The target is XisI, a bacterial protein, and the binder is a nanobody, with both chains numbered sequentially from their first residue.

Target sequence: MDSTNNQLNQYRAIIEQTLTDIANYIPQDNEAPHKTLFDRNADSYGVIEVGWDDYHRVHQFIIHVELINGKVWVQADNTDLNVTRELERAGIPKSAIVLGFHSPSVRPFTEYAIA
Starting nanobody sequence: QVQLVESGGGLVQAGGSLRLSCAASGRTDKTFAMGWFRQAQGKEREFVATIFARTGNTYYTNSVKGRFTISRDDATNTVYLQMNSLKPEDTAIYYCAAKGRYAPGNYDEEGAYNYWGQGTQVTVSS

Predicted starting complex, target first:
Amino acid sequence: MDSTNNQLNQYRAIIEQTLTDIANYIPQDNEAPHKTLFDRNADSYGVIEVGWDDYHRVHQFIIHVELINGKVWVQADNTDLNVTRELERAGIPKSAIVLGFHSPSVRPFTEYAIA
Amino acid sequence: QVQLVESGGGLVQAGGSLRLSCAASGRTDKTFAMGWFRQAQGKEREFVATIFARTGNTYYTNSVKGRFTISRDDATNTVYLQMNSLKPEDTAIYYCAAKGRYAPGNYDEEGAYNYWGQGTQVTVSS
Repeated sequence: MDSTNNQLNQYRAIIEQTLTDIANYIPQDNEAPHKTLFDRNADSYGVIEVGWDDYHRVHQFIIHVELINGKVWVQADNTDLNVTRELERAGIPKSAIVLGFHSPSVRPFTEYAIA
Repeated sequence: QVQLVESGGGLVQAGGSLRLSCAASGRTDKTFAMGWFRQAQGKEREFVATIFARTGNTYYTNSVKGRFTISRDDATNTVYLQMNSLKPEDTAIYYCAAKGRYAPGNYDEEGAYNYWGQGTQVTVSS
């Protein structure tokens, strides 16, 4: 139980740092700036992009990651980076990552967890 | 607006190779990713490969991994699909597509792509 809580806290810290690093790396756009949005109570972590592209509303999570049942769910990655790979490099094993943006029928053909 | 023109399709024997090209013109500074989709007769259009302009990151559908290579020439705003070890199952109309910087949706969803070419036929015979 304590080792499980320590692992979850390590995952939370990795997620927050990784998303912060990515948000700092992606060039800011004055018309549609992005920022991190973290909720440790819900275990929901994101980078949100808000603004206008001419007359078109920009309002979206470009990254959304959740902790669900001890696994790291990548729910969205609408960047030109690979959030999943960065999470692995930071210490989250492939077996603990779920590509949530893929349907369940596609996930068995990846190297990541099914659920 | 972005205009996309494909070339390089044709008839090839199984085991052979083809190289598709997609030339982009217009507001090419707005393209975030460029990629290829294909549609076999009687089937829905499916994702093949994409490349992101800034980072050069690439993604492939599983059935083409190791056989197809997507690449980009920044000087000419042209994306290539090198198709090796072709199979009859690769027979389809191949469409070039471009995704804008703020377009929502995942790179493998056709709805995430704002601009489309007219398509080029690839036929692989046994």

Everything said here about structure and binding comes from computed predictions, not from measurements.

The first round brings three mutations: Arg54→His + Asn57→Gly + Arg101→Tyr. In the parent sequence, Arg54, in CDR2, packs on the target's Asp80 and forms a salt bridge with it. Asn57, also in CDR2, hydrogen-bonds through its side chain to Asp80's backbone. Arg101, in CDR3, pairs with the target's Glu49. Modelled in complex with the target, the triple variant is seemingly a weaker binder. The nanobody sits differently: His54 now packs on Ile26, Glu49 and Ile62 and hydrogen-bonds to Glu49, Gly57 has only slight contact with Asp80, and Tyr101 finds no lasting partner. A likely reason is that two positive charges facing acidic residues are gone, though the round can't separate the three mutations. The parent sequence stays.

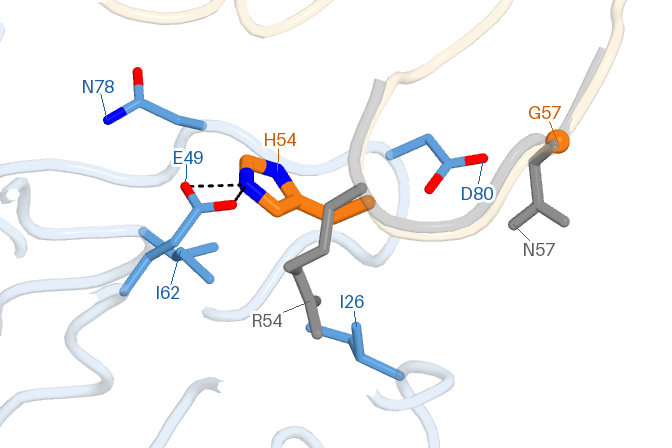
Close-up of Arg54→His and Asn57→Gly, with the old side chains gray, the new ones orange and the target's Ile26, Glu49, Ile62, Asn78 and Asp80 blue; the old binder is laid onto the new pose. Throughout, dashed lines are the polar contacts of just the one model drawn; some don't hold up in repeat predictions, and the text doesn't count them.

Next, a single mutation in CDR3: Tyr107→Gln. Tyr107 only grazes the target's His102. The computed outcome for binding is a decline, and a large one. The model no longer settles on a reliable placement, so there are no new contacts to read. So light a touch doesn't explain so large a drop. The parent sequence is unchanged.

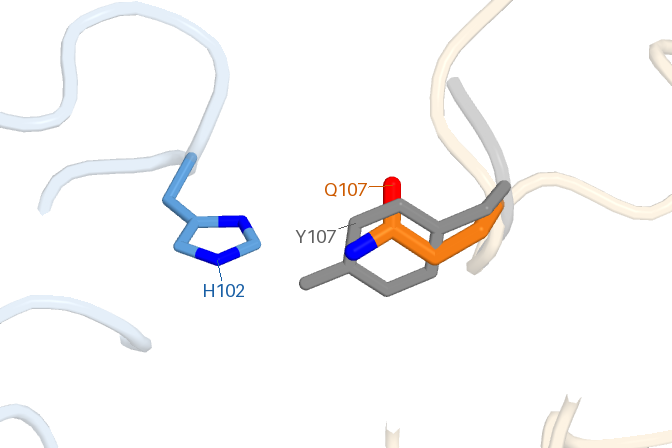
Close-up of Tyr107→Gln beside the target's His102, with the variant laid onto the earlier design's pose.

Now two CDR3 mutations together: Lys99→Gly + Tyr107→Trp. Lys99 hydrogen-bonds to the target's Asn78, while Tyr107 still has that light touch on His102. Introducing this pair is predicted to lower binding to the target, again by a wide margin. No trustworthy pose comes back. Glycine has no side chain to replace lysine's hydrogen bond, which may contribute, but tryptophan arrived in the same round. Neither mutation is kept.

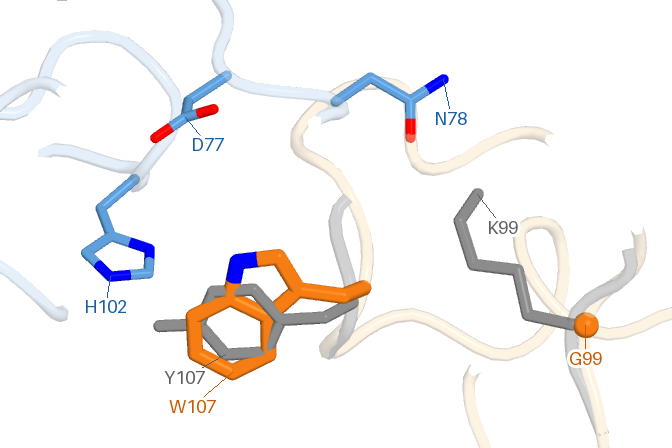
Close-up of Lys99→Gly and Tyr107→Trp near the target's Asp77, Asn78 and His102, with the variant laid onto the earlier design's pose.

We stay in CDR3 for Asn106→His + Asp108→Tyr. Asn106 packs on the target's Phe101, and Asp108 brushes against His102. Modelled with the target, this variant is seemingly a stronger binder. His106 packs on Ala76 and Phe101, and its side chain hydrogen-bonds to Asp77's backbone. Tyr108 packs on Phe101 and His102 and hydrogen-bonds to Phe101's backbone. The likely gain is aromatic surface set against an aromatic patch, with the credit shared between the two. Both mutations go into the parent sequence.

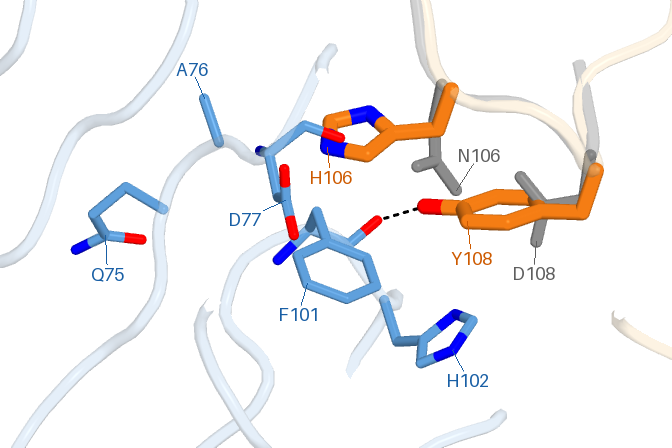
Close-up of Asn106→His and Asp108→Tyr, with the target's Gln75, Ala76, Asp77, Phe101 and His102.

The next round pairs two loops: Phe32→Glu in CDR1 + Arg101→Ala in CDR3. Phe32 packs on the target's Thr79 and Asp80; Arg101 holds its salt bridge with Glu49. The predicted outcome for binding is a steep decline. The modelled complex is too uncertain to give new contacts. Charge offers a plausible reason: one mutation adds a negative charge near Asp80, and the other removes a positive one from Glu49. We can't say which matters more. The parent sequence stands.

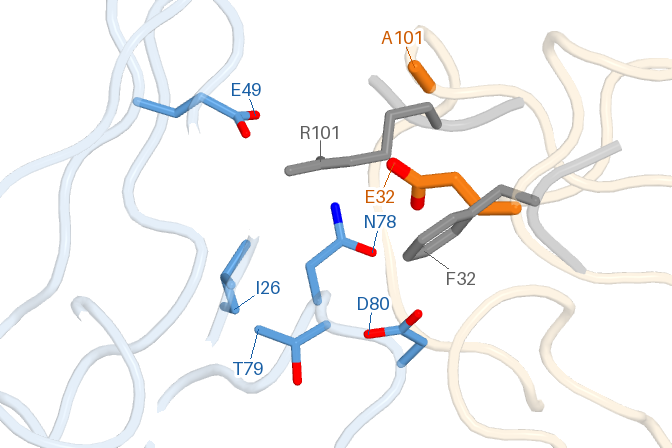
Close-up of Phe32→Glu and Arg101→Ala around the target's Ile26, Glu49, Asn78, Thr79 and Asp80, with the variant laid onto the earlier design's pose.

Back in CDR3, the mutations are Lys99→Ala + Tyr108→Glu. Lys99 hydrogen-bonds to Asn78, and the recently added Tyr108 packs on Phe101 and His102 while bonding to Phe101's backbone. Introducing both is expected to lower binding to the target greatly. Once more, no dependable pose emerges. Glutamate lacks the ring that packed on Phe101 and His102, a probable cost, but the loss of Lys99 is mixed in. Lys99 and Tyr108 remain.

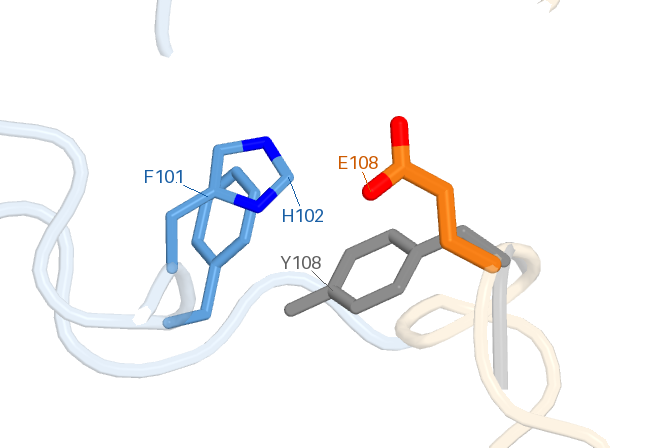
Close-up of Tyr108→Glu beside the target's Phe101 and His102, with the variant laid onto the earlier design's pose.

Three neighbouring CDR3 mutations follow: Gly100→Arg + His106→Asn + Tyr107→Gln. Gly100 and Tyr107 have no lasting target contact in the parent sequence. His106 packs on Ala76 and Phe101 and bonds to Asp77's backbone; the change returns this position to its original residue. In the modelled complex, the variant is seemingly a stronger binder. Arg100 forms a salt bridge with the target's Asp53 and a hydrogen bond to His56. Asn106 hydrogen-bonds through its backbone to Asn78, Gln107 lightly meets Asp77, and Tyr108 gives up its hydrogen bond to Phe101's backbone. The new charge pair is a reasonable explanation, though not an isolated one. All three mutations are carried forward.

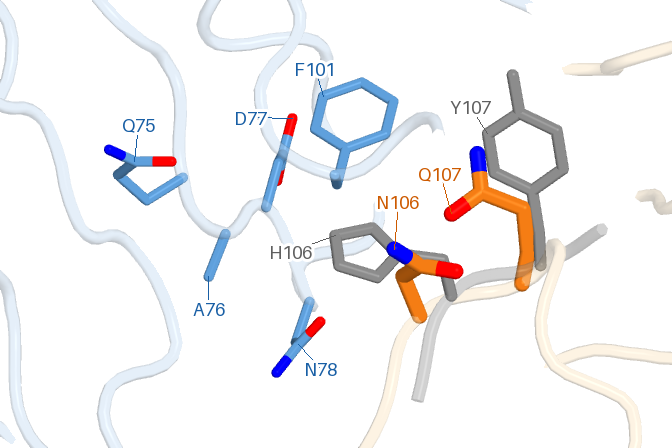
Close-up of His106→Asn and Tyr107→Gln, with the target's Gln75, Ala76, Asp77, Asn78 and Phe101.

On that new parent sequence comes Arg54→His + Tyr102→Phe. Arg54 has its salt bridge with Asp80. Tyr102, in CDR3, hydrogen-bonds to Asp29, packs on Asp29, Ala32, Glu49, Asp53 and Val58, and makes a backbone hydrogen bond to Gln60. The computed outcome for binding is a decline, a severe one. The placement can't be trusted, so its contacts aren't available. Phenylalanine keeps the ring but drops the hydroxyl, which may matter beside Asp29; the histidine clouds that reading. Both parent residues stay.

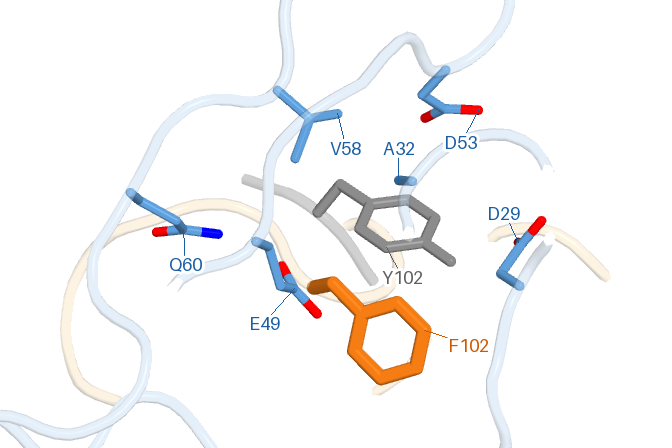
Close-up of Tyr102→Phe among the target's Asp29, Ala32, Glu49, Asp53, Val58 and Gln60, with the variant laid onto the earlier design's pose.

Now Lys30→Gln in CDR1 + Asn57→Glu in CDR2. Lys30 forms a salt bridge with the target's Asp53, and Asn57's side chain hydrogen-bonds to Asp80's backbone. Introducing the two is predicted to lower binding to the target by a large amount. The pose shifts. Gln30 hydrogen-bonds to Asp29, and Glu57 has no steady partner. Gln1, Arg27 and Arg100 pick up polar contacts with Asp53, Asp29 and Glu49, but Phe52, Thr55 and Tyr59 lose theirs with Asp80 and Leu81. A negative Glu57 near Asp80 is a likely irritant, though Lys30 changed too. The parent sequence holds.

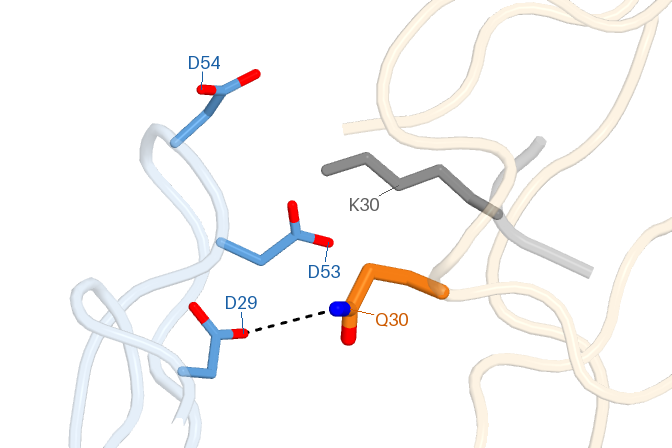
Close-up of Lys30→Gln, with the target's Asp29, Asp53 and Asp54.

A lone mutation comes next: Asn106→Leu. Asn106 reaches Asn78 through a backbone hydrogen bond. Modelled against the target, the leucine variant is seemingly a much weaker binder. There is no reliable pose to inspect. Leucine also has a backbone, so the listed contact doesn't settle the matter; a greasy side chain near polar Asp77 and Asn78 may simply fit poorly. Asn106 stays.

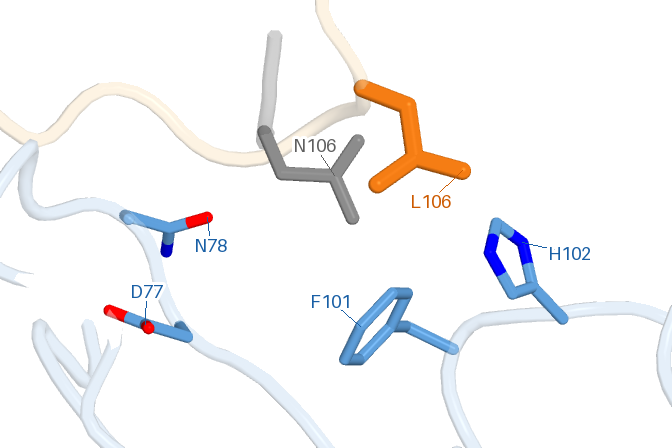
Close-up of Asn106→Leu near the target's Asp77, Asn78, Phe101 and His102.

In CDR1, we have Thr31→Ile. The binder's Thr31 makes no steady contact with the target. The predicted outcome for binding is an improvement. Ile31 makes no steady contact either. Elsewhere, the binder's Lys30 now forms a salt bridge with the target's Glu31, and Tyr102 packs on that same glutamate. Any benefit is probably indirect, and the contacts don't show how it arises. Ile31 joins the parent sequence.

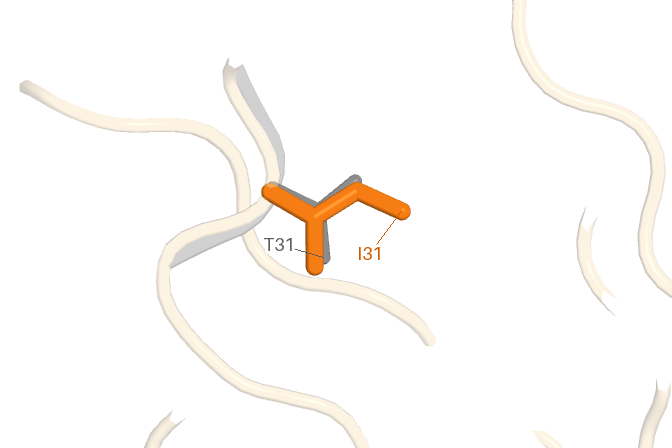
Close-up of Thr31→Ile, where no target residue is close enough to be drawn.

Another single mutation: Tyr102→Gly. Tyr102 now hydrogen-bonds to Asp29 and Glu31, packs on Glu31, Ala32, Glu49, Asp53 and Val58, and keeps its backbone bond to Gln60. Introducing glycine is expected to lower binding to the target profoundly. Gly102 has only faint contact with Glu49, Val58 and Gln60. Asn106 gains a backbone hydrogen bond to Asn78, but Lys30 loses Glu31, Phe52 loses Thr79 and Lys99 loses Asn78. With nothing else mutated, the drop belongs to this position, most likely through the missing aromatic side chain. Tyr102 is retained.

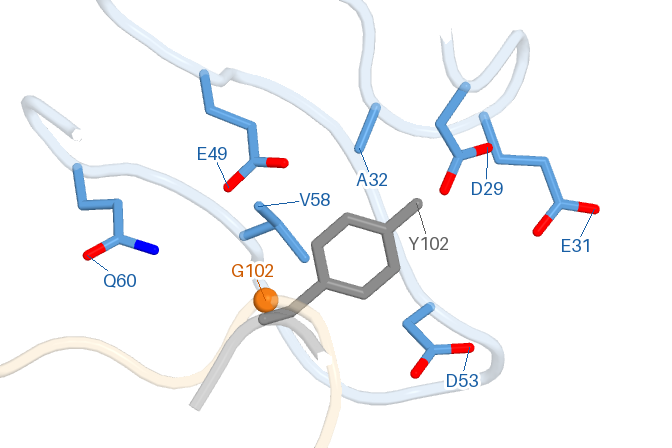
Close-up of Tyr102→Gly, with the target's Asp29, Glu31, Ala32, Glu49, Asp53, Val58 and Gln60.

Three mutations share the next round: Phe52→Ser + Arg54→Glu + Tyr102→Arg. Phe52 packs on Thr79 and Asp80, Arg54 pairs with Asp80, and Tyr102 has the broad set of contacts just described. In the model, this variant is seemingly a far weaker binder. The prediction offers no firm placement. Glu54 would put like charge opposite Asp80, a plausible part of the trouble, but three changes can't be untangled. None is adopted.

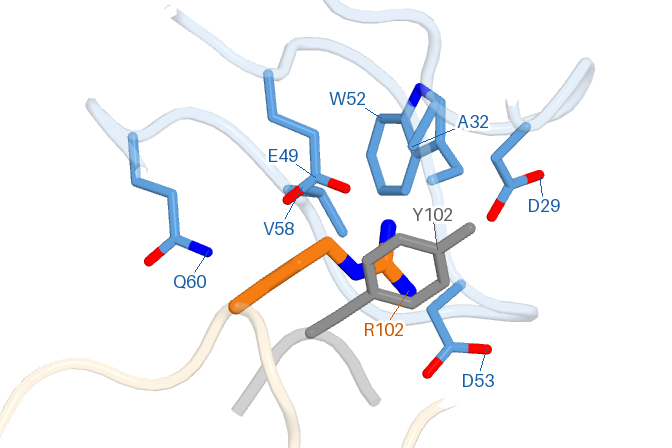
Close-up of Tyr102→Arg, with the target's Asp29, Ala32, Glu49, Trp52, Asp53, Val58 and Gln60.

The following pair is Tyr102→Ile + Gly105→Ser, both in CDR3. Tyr102 is as before, and Gly105 makes a backbone hydrogen bond to Asn78. The computed outcome for binding is a marked decline. The pose is again too doubtful to read. Isoleucine is greasy but has neither ring nor hydroxyl, which may leave tyrosine's role unfilled; serine's share is unknown. The parent sequence remains.

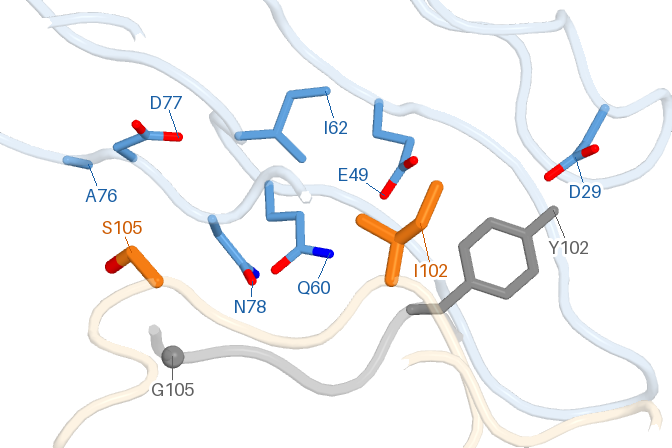
Close-up of Tyr102→Ile and Gly105→Ser near the target's Asp29, Glu49, Gln60, Ile62, Ala76, Asp77 and Asn78, with the variant laid onto the earlier design's pose.

Across CDR1 and CDR2, the mutations are Phe32→Leu + Arg54→Val. Phe32 packs on Thr79 and Asp80; Arg54 has its salt bridge with Asp80. Introducing them is predicted to lower binding to the target heavily. The pose moves. Leu32 just reaches Asn78, and Val54 packs on Tyr25. Arg27 and Lys30 pair with Glu31 and Asp29, and Thr55 switches from Asp80's backbone to its side chain, while Phe52 loses Thr79 and Asn57 loses its bond to Asp80's backbone. Valine can't supply the charge Asp80 had opposite it, a likely factor alongside the smaller Leu32. Phe32 and Arg54 stay.

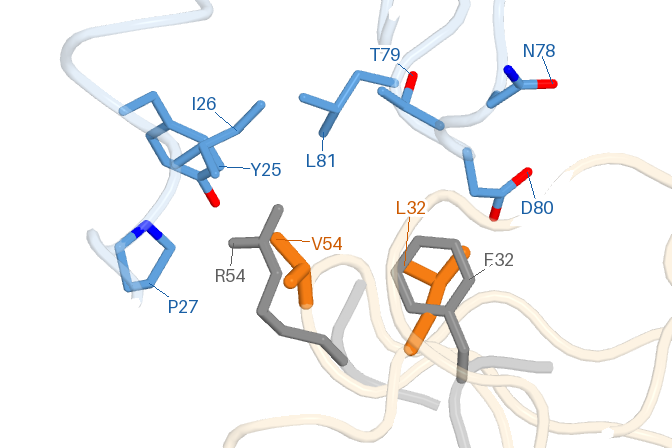
Close-up of Phe32→Leu and Arg54→Val, with the target's Tyr25, Ile26, Pro27, Asn78, Thr79, Asp80 and Leu81.

Next comes Arg100→Tyr + Gly105→Ser. Arg100 has its salt bridge with Asp53, and Gly105 its backbone bond to Asn78. Modelled in complex, the variant is seemingly a much weaker binder. Tyr100 finds no steady partner and Ser105 only skims Asn78. Phe52 also loses Thr79, Lys99 loses Asn78 and Tyr102 loses its packing on Glu31. Neutral tyrosine can't replace the charge pair with Asp53, which probably hurts, but Ser105 may contribute. Neither is kept.

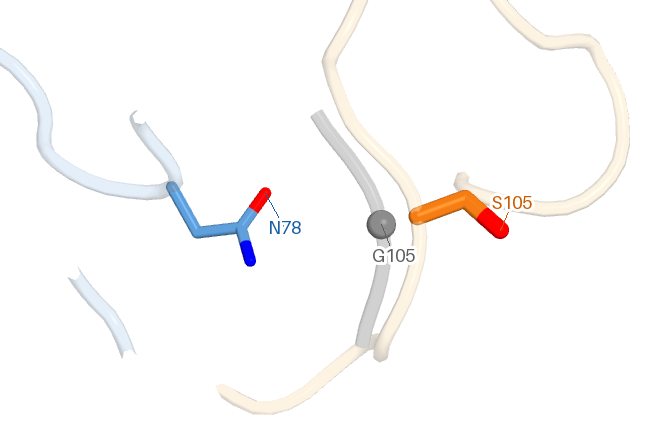
Close-up of Gly105→Ser beside the target's Asn78.

Position 100 returns in Arg100→Tyr + Gln107→Tyr. Arg100 pairs with Asp53; Gln107 lightly meets Asp77. The predicted outcome for binding is a decline, and a deep one. This time Tyr100 does hydrogen-bond to Asp53, while Tyr107 has no lasting contact. Tyr108 regains its hydrogen bond to Phe101's backbone, but Tyr102 loses its packing on Glu31 and Gly105 its bond to Asn78. A neutral hydrogen bond may be a poor substitute for a salt bridge here, with Tyr107 a possible accomplice. The parent sequence stands.

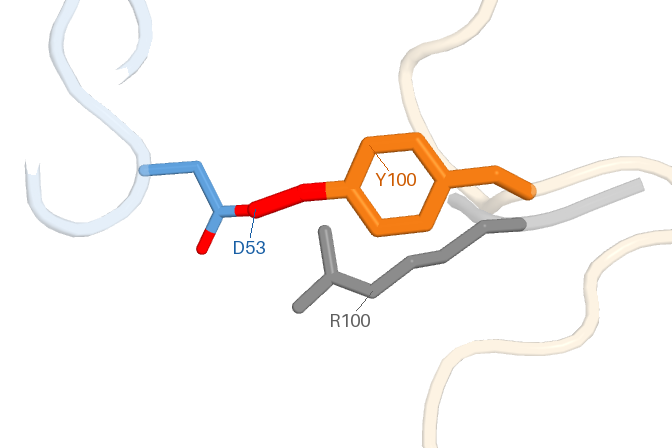
Close-up of Arg100→Tyr beside the target's Asp53.

Then a single CDR3 mutation, Ala103→Val. Ala103 makes a backbone hydrogen bond to Asn78. Introducing valine is expected to lower binding to the target strongly. Val103 merely skirts Gln60. Arg101 gains a backbone bond to Gln60 and Tyr102 packs on His56, but Lys99 loses Asn78, and Tyr102 loses its hydrogen bond to Asp29 and its packing on Glu31. Valine's extra bulk probably disturbs the loop. Ala103 stays.

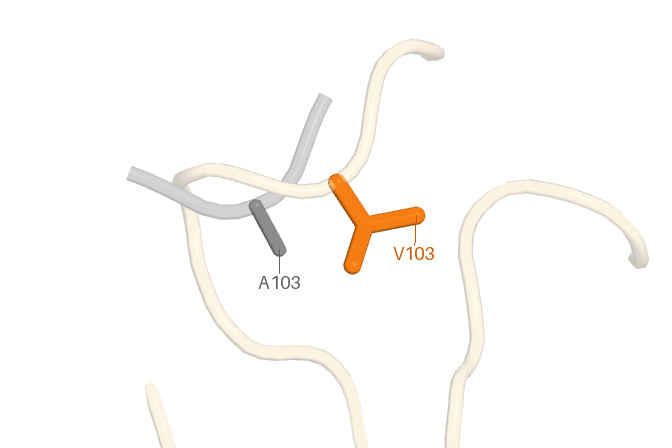
Close-up of Ala103→Val, where no target residue is close enough to be drawn.

That was the last round. The best design carries Thr31→Ile, Gly100→Arg, Tyr107→Gln and Asp108→Tyr relative to the start, and is predicted to bind far more strongly than the starting nanobody.

Final nanobody sequence: QVQLVESGGGLVQAGGSLRLSCAASGRTDKIFAMGWFRQAQGKEREFVATIFARTGNTYYTNSVKGRFTISRDDATNTVYLQMNSLKPEDTAIYYCAAKRRYAPGNQYEEGAYNYWGQGTQVTVSS

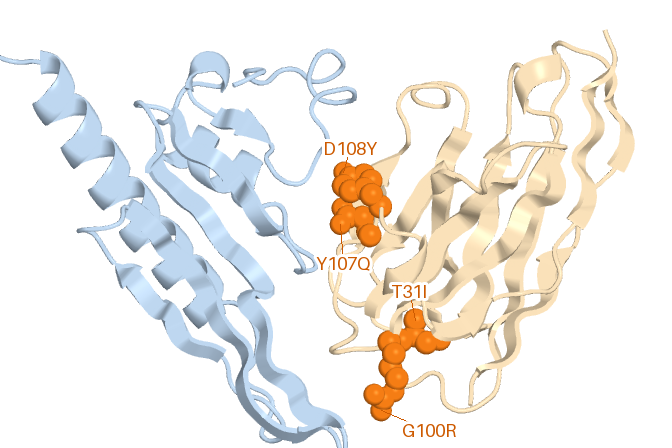
The whole final complex, with the target pale blue, the binder pale orange and the side chains that differ from the start shown as orange spheres.

So what does this target want from a binder? The predictions favor positive charge against its acidic surface. Arg54 faces Asp80, Arg100 faces Asp53, and Arg101 faces Asp29 and Glu49. Every replacement tried at these three did worse, though always alongside other mutations. Lys30 and Lys99 look useful on the same uncertain terms, and added negative charge near Asp80 is best avoided.

The clearest single position is 102. It favors tyrosine, with its ring and hydroxyl amid Asp29, Glu31, Ala32, Glu49, Asp53 and Val58. Glycine alone is costly there, and phenylalanine, isoleucine and arginine all appear in weaker combinations. Aromatic residues also seem to suit position 32, against Thr79 and Asp80, and position 108, against Phe101 and His102.

Where CDR3 runs past Asn78, the advice is to keep things small or polar: alanine at 103 rather than valine, asparagine at 106 rather than leucine, and, less certainly, glycine at 105. Asn57 is worth keeping for its bond to Asp80's backbone, again with shared evidence.

Finally, context matters. Gln107 accompanies a large drop when introduced alone into the start, yet belongs to a later improvement, and Ile31 helps without steadily touching the target. The contacts explain neither, so both are best treated as observations about this design rather than as rules.